User: A phenylalanine in the C-terminal tail stands out at this site on FliW, a flagellar assembly factor from Clostridium. What does the site want from a 65-residue minibinder?

Target: MKVTFKKGLPGLDEYKDYEIQEIEGGEEFKLLQCNEKKELGLVIISPFQVEKEYEIKITDEIIKNLSITSPEDVLVYSTVTLNSDPKKITANLRAPILINVHTGLAEQLITENEKYKIKHPIFKG

Starting binder: SVSLEEAIEKLKEAFKNYDPSNKEVKEYKKFLEDPKKFIEKYGGDEEDAKRFISLGAVFFKKLNQ

This is the structural model for those sequences.
Amino acid sequence: MKVTFKKGLPGLDEYKDYEIQEIEGGEEFKLLQCNEKKELGLVIISPFQVEKEYEIKITDEIIKNLSITSPEDVLVYSTVTLNSDPKKITANLRAPILINVHTGLAEQLITENEKYKIKHPIFKG
Amino acid sequence: SVSLEEAIEKLKEAFKNYDPSNKEVKEYKKFLEDPKKFIEKYGGDEEDAKRFISLGAVFFKKLNQ
């Protein structure tokens, strides 16, 4: 699925064109691959797979920026930070990526809900 | 949902094209031999082991780009 970040990702502002790749054997994990730089790929997972009661408020600004016409058209992903210790592998639930499946427009936002952490463990341990 | 055995077979296929001397590939291969060792070492359950294996598939795809 082609994805466009009009503002780029934070810290990677110059790269706007990505593709979400489903990897054989990856199941719930996907690769957000930059089309402009082969070395730039982010492992992503739905925050709803990590925290079943995950909540996100979509502001009027985000609705406008992503051209959202229905809430069912929005995909939500969290980036995964790898570690050699599985207990330290985390998902960023504080800064979800929102994607309009019809336009391919995407943006990473910072949620105001402080209960969600940047380093949320994904293994129960 | 995928059984643990199916997850293991999928990850073995994903590893065919990866350099076996890579340190992180070696770590994941240890868990493929006996996923119960993951549970013994780190805790969790069979679903944690499946998730770890699935993450490995995506991670190694990323490494070979």

Reply: We can compare each variant with the best design so far, carrying its changes forward only if it does better. All structures and outcomes here are computed, not measured.

User: What verdict would you give A57->M for binding the target?

Reply: Favourable; predicted binding goes up sharply. Binder position 57, in helix 4, lies against target G25 with either residue. Glycine leaves its backbone exposed, and a long, flexible methionine probably covers it better than alanine. M57 is carried forward.

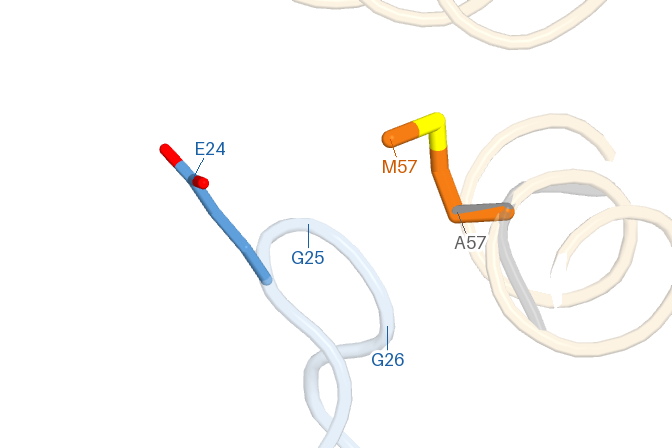
A57->M beside target E24, G25 and G26, with the old side chain gray, the new one orange and target residues blue. The close-ups each come from a single predicted structure, whose polar contacts are dashed; only those that persist from model to model count as bonds in the text.

User: Are D48->L, L55->F and M57->N together neutral for binding?

Reply: No, they are predicted to be very detrimental. All sit in helix 4. Binder L48 rests on target F123, which aspartate only grazed, and binder N57 adds a hydrogen bond to the target's G25 backbone. Binder F55 reaches target V43 and V80 but gives up F123. The ring may fit that hydrophobic patch poorly, though its effect is not isolated.

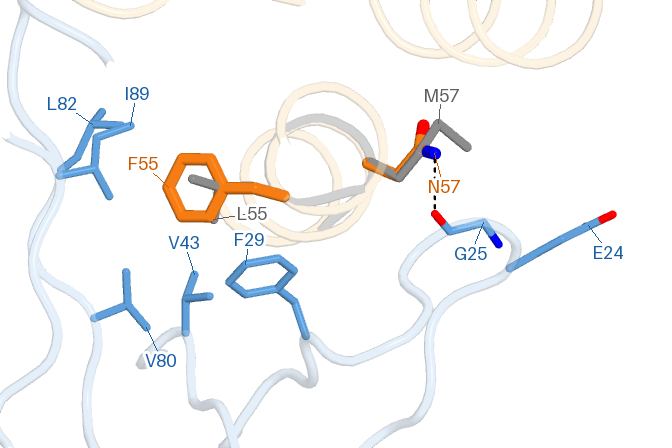
L55->F and M57->N with target G25, F29, V43, V80, L82 and I89.

User: How do K10->Y, K23->Y and L55->Q alter recognition of the target?

Reply: Predicted recognition worsens greatly, and no reliable bound structure emerges. Binder K10 and K23 hardly reached the target, whereas L55 sat among target F29, L82, I89 and F123. A polar amide in that oily patch is the likeliest cause, but any of the changes could contribute.

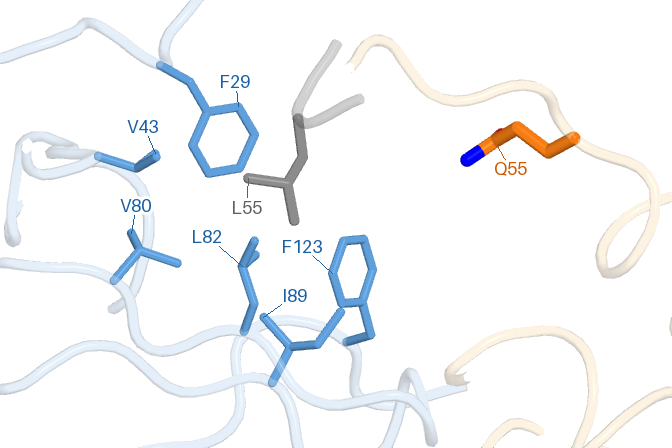
L55->Q laid onto the earlier design's pose, near target F29, L82, I89 and F123.

User: What consequence does M57->N alone have for binding?

Reply: Predicted binding becomes weaker. Asparagine still touches target G25 and adds a hydrogen bond to its backbone, while binder K10 settles against target E24. Methionine's nonpolar coverage seems worth more than that bond, perhaps because an amide must shed water to make it.

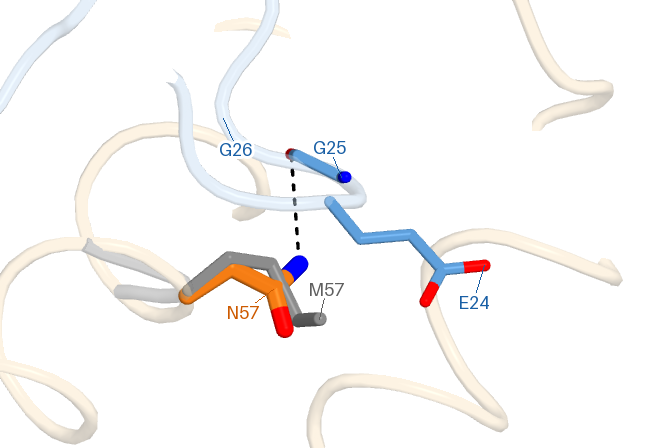
M57->N beside target E24, G25 and G26.

User: What happens to affinity with S54->Q?

Reply: Predicted affinity falls. The helix 4 serine hydrogen-bonds to the target's G25 backbone; glutamine bonds instead to the backbone of target I23, G26, E28 and F29. Meanwhile binder M57 loses target G25, and binder V58 loses target F29 and L31. The longer side chain apparently makes its bonds at the expense of its neighbours' packing.

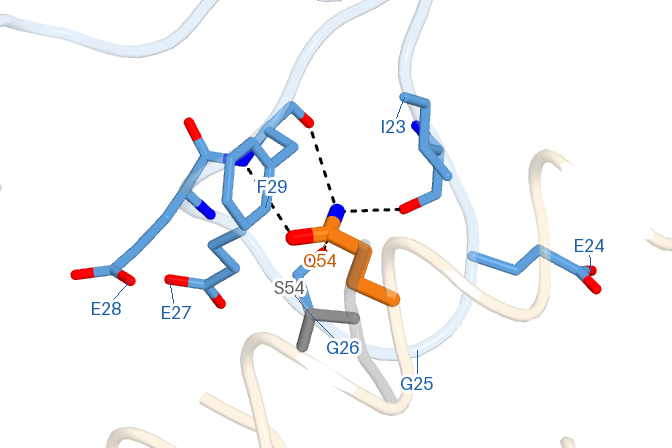
S54->Q with the target loop from I23 to F29.

User: Do L11->F, K36->E and K62->L leave binding unchanged?

Reply: No, predicted binding drops steeply, and the binder cannot be placed with confidence. Its helix 4 residue K62 lay against target L31 and G41, while its L11 and K36, in helices 1 and 3, had no consistent contact. Either lost packing or a disturbed binder fold could be responsible.

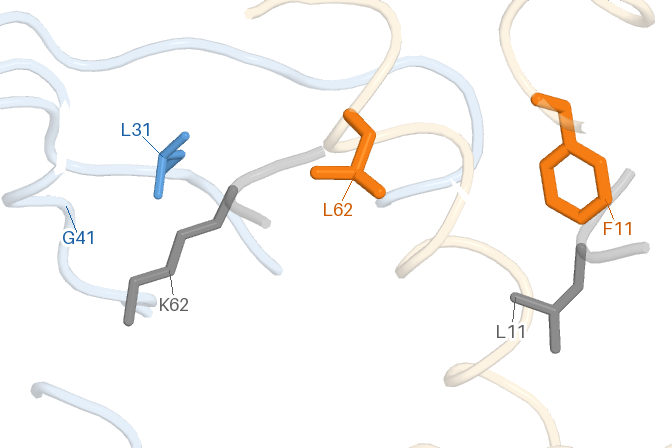
K62->L and L11->F laid onto the earlier design's pose, with target L31 and G41.

User: What is your verdict on F38->Y?

Reply: Neutral; predicted binding is about flat. Either ring at this helix 3 position rests on target P86, so the hydroxyl seems to add little. The binder keeps F38.

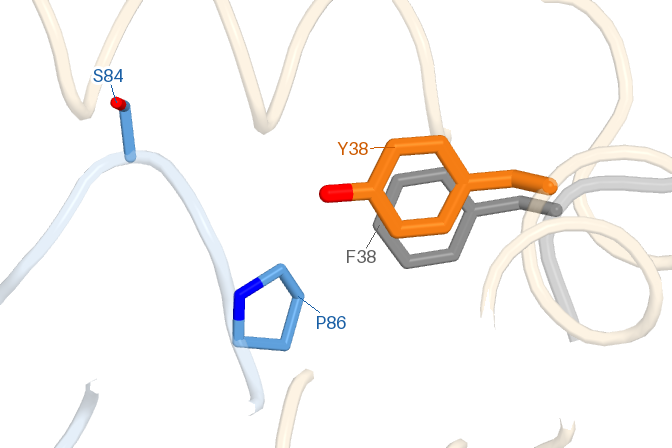
F38->Y beside target S84 and P86.

User: Is the combination of E27->H, R51->L and K62->H neutral?

Reply: No, it is predicted to be highly detrimental, with no trustworthy model of the complex. Binder R51, in helix 4, formed a salt bridge with target E28 and hydrogen bonds to the backbone of target Q49 and I122. Leucine's side chain can do neither. That is a plausible cause, but binder E27 touched target S84 and binder K62 touched target L31 and G41, so the blame may be shared.

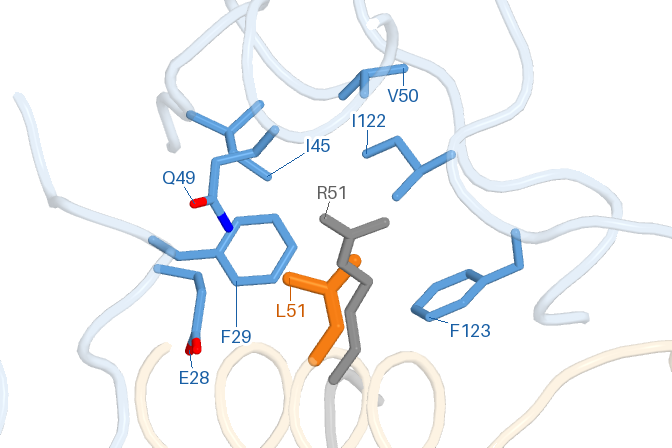
R51->L with target E28, F29, Q49, I122 and F123.

User: How do E24->K, D48->N and K61->Y affect recognition?

Reply: Predicted recognition is essentially unchanged. Binder loop position 24 leaves target L82 and N83, while binder position 48 stays at the fringe of target F123. In helix 4, Y61 adds target L31 to its contact with I23, but binder V58 loses L31. Gains and losses may cancel, and none of these changes is kept.

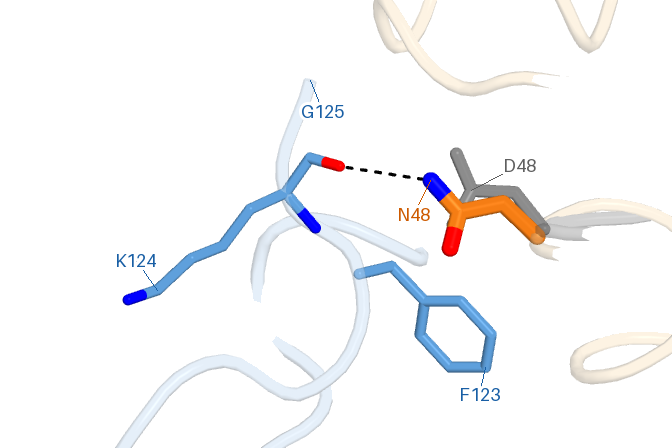
D48->N beside target F123, K124 and G125.

User: What do K10->R, E27->P and G44->L mean for binding?

Reply: Predicted binding becomes much stronger. In binder helix 2, P27 meets target L82 where glutamate met S84. Binder loop residue L44 reaches target P86, whereas glycine only skimmed G125. Binder R10 makes no lasting contact. Added nonpolar packing plausibly explains the gain, though no single change can take the credit. All three are carried forward.

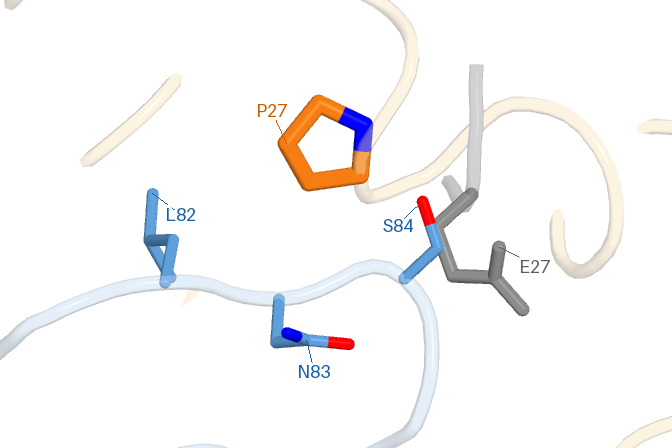
E27->P near target L82, N83 and S84, with the old binder laid onto the new pose.

User: What happens to affinity with Y42->H, F52->W and S54->L?

Reply: It is predicted to fall. In helix 3, H42 gains a hydrogen bond to target D85. In helix 4, however, W52 loses target I89, L54 loses serine's bond to the target's G25 backbone, and M57 comes away from G25. The bulkier residues may spoil the seating of that helix.

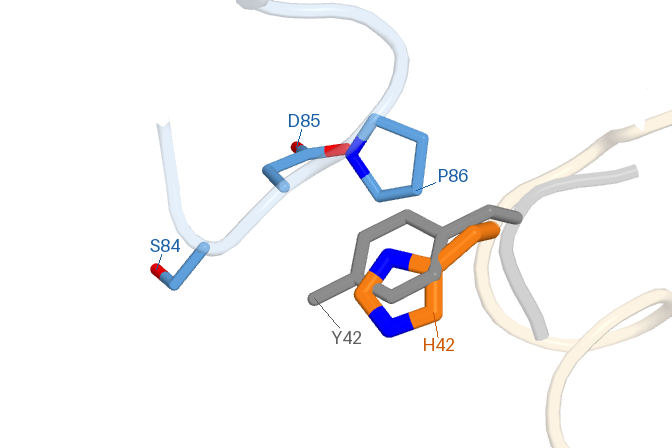
Y42->H beside target S84, D85 and P86.

User: Does Q65->F leave binding unchanged?

Reply: No, modelled binding goes down. The binder's terminal glutamine hydrogen-bonds to target Q21 and lies along target L31 and Q33. Phenylalanine trades all of that for contact with target K38, suggesting that this partly polar edge suits an amide better.

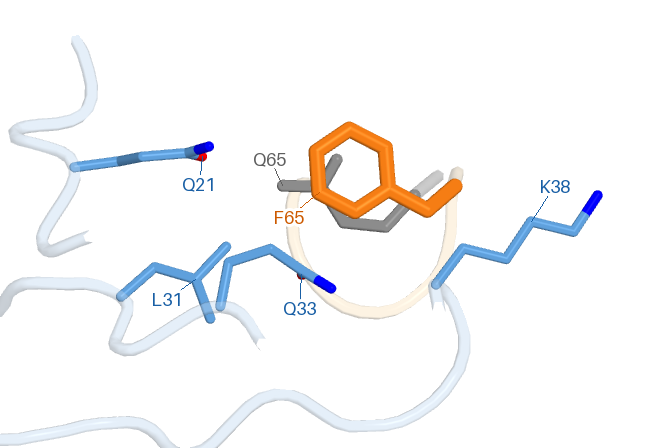
Q65->F with target Q21, L31, Q33 and K38.

User: How would you judge G43->H?

Reply: Neutral; predicted binding hardly moves. This binder loop position brushes target G125 as glycine and target K87 as histidine, so it is probably too peripheral to matter much. Glycine stays.

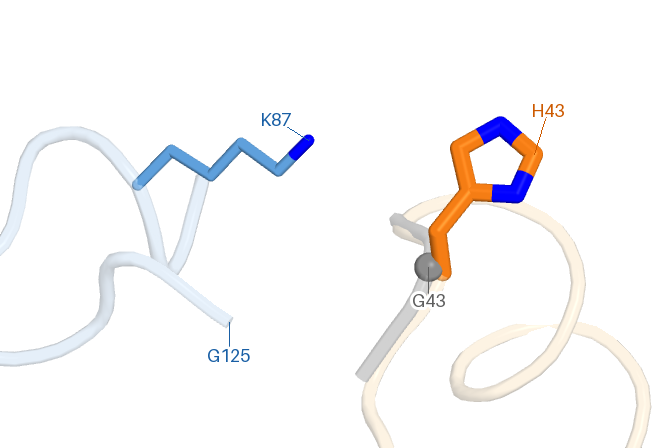
G43->H near target K87 and G125.

User: Is F59->V a neutral change?

Reply: No, it is predicted to be beneficial. Both side chains touch target L82 from helix 4. Elsewhere, binder Y42 gains a backbone hydrogen bond to target K87, and binder D48 bonds to the target's G125 backbone. The smaller valine may let the binder settle more snugly. V59 is carried forward.

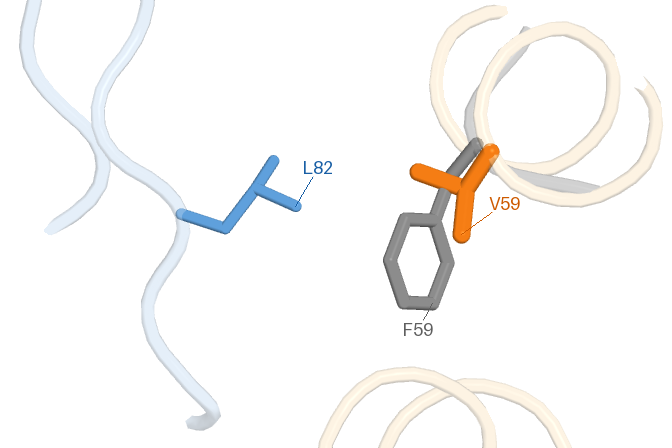
F59->V beside target L82.

User: How does V58->F alter recognition?

Reply: Predicted recognition worsens markedly. This helix 4 valine nestles among target I23, G26, F29, L31 and V43, and phenylalanine loses G26 and F29. Farther off, binder L44 leaves target P86 and binder D48 loses its bonds to the target's tail. The ring is probably too large for the pocket and shifts the binder.

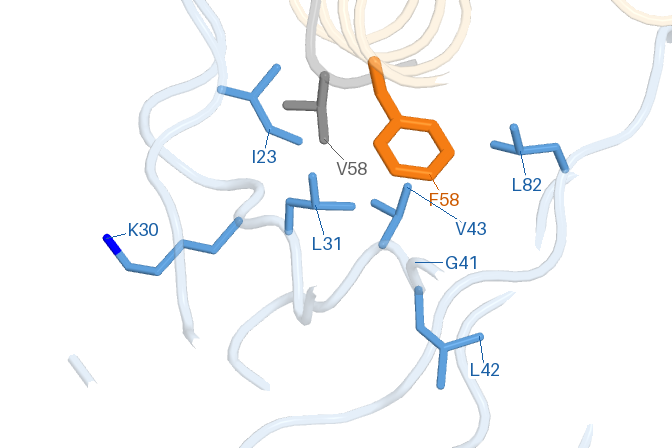
V58->F with target I23, K30, L31 and V43.

User: What consequence does F38->M have?

Reply: Binding is expected to weaken. Methionine does not hold the ring's contact with target P86, and binder Y42 and L55 lose their links to target K87 and F123, respectively. Since tyrosine is tolerated here, a flat aromatic face against the proline seems to be what counts.

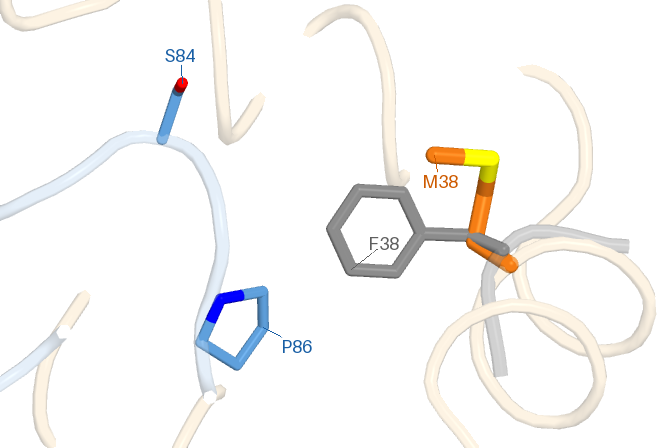
F38->M beside target S84 and P86.

User: What happens to affinity when Y42->D, F52->M and V58->L are introduced?

Reply: Predicted affinity falls a long way. Binder D42 gives up tyrosine's packing against target D85 and P86, binder M52 loses target I89, and binder L58 exchanges target V43 for K30. Binder L44 and V59 also lose their contacts. Thinner packing across the site is a likely explanation, but the individual effects cannot be separated.

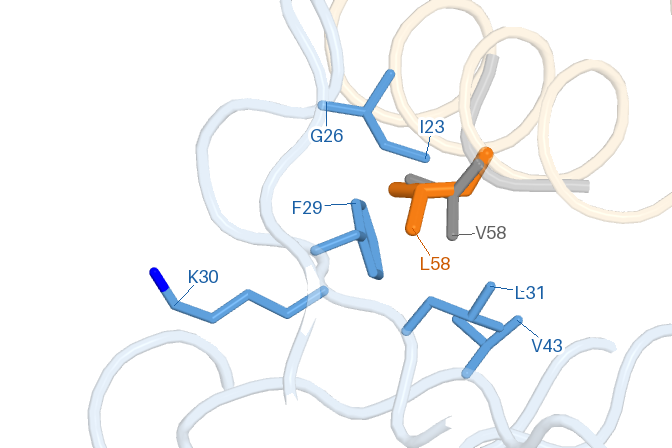
V58->L with target I23, G26, F29, K30, L31 and V43.

User: Which design comes out best overall?

Reply: The one carrying K10->R, E27->P, G44->L, A57->M and F59->V. It is predicted to bind far better than the start, with a confidently modelled interface.

Its sequence: SVSLEEAIERLKEAFKNYDPSNKEVKPYKKFLEDPKKFIEKYGLDEEDAKRFISLGMVVFKKLNQ

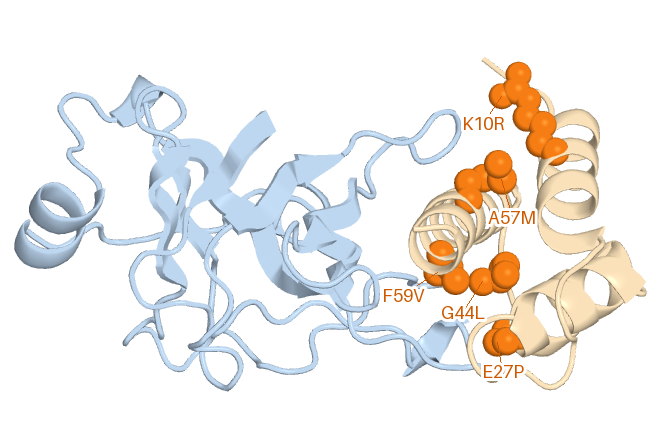
The whole final complex, with the target pale blue, the binder pale orange and side chains that differ from the start as orange spheres.

User: So what does this target want from a binder?

Reply: The predictions favor a closely fitted helix 4 with modestly sized aliphatic residues at its centre. Binder L55 sits against target F29, L82, I89 and F123, binder V58 fills the pocket by target I23, L31 and V43, and valine beats phenylalanine at binder position 59. Beside target G25, they favor the binder's small S54 and long, nonpolar M57.

Around target P86, they favor an aromatic ring at binder position 38, accompanied by binder Y42, L44 and F52. Polar links border this packing: binder R51 pairs with target E28, binder D48 with the backbone of the target's tail, and binder Q65 with target Q21. The evidence for binder P27, Y42, L44, D48, R51, F52, L55 and K62 is less direct, because those positions change only in combinations.

The predictions argue against extra bulk at binder positions 54 and 58, a short polar residue at 57, losing the ring at 38 and adding one at 65, and more tentatively against replacing L55 or R51. An extra hydrogen bond appears a poor trade here when it costs close packing.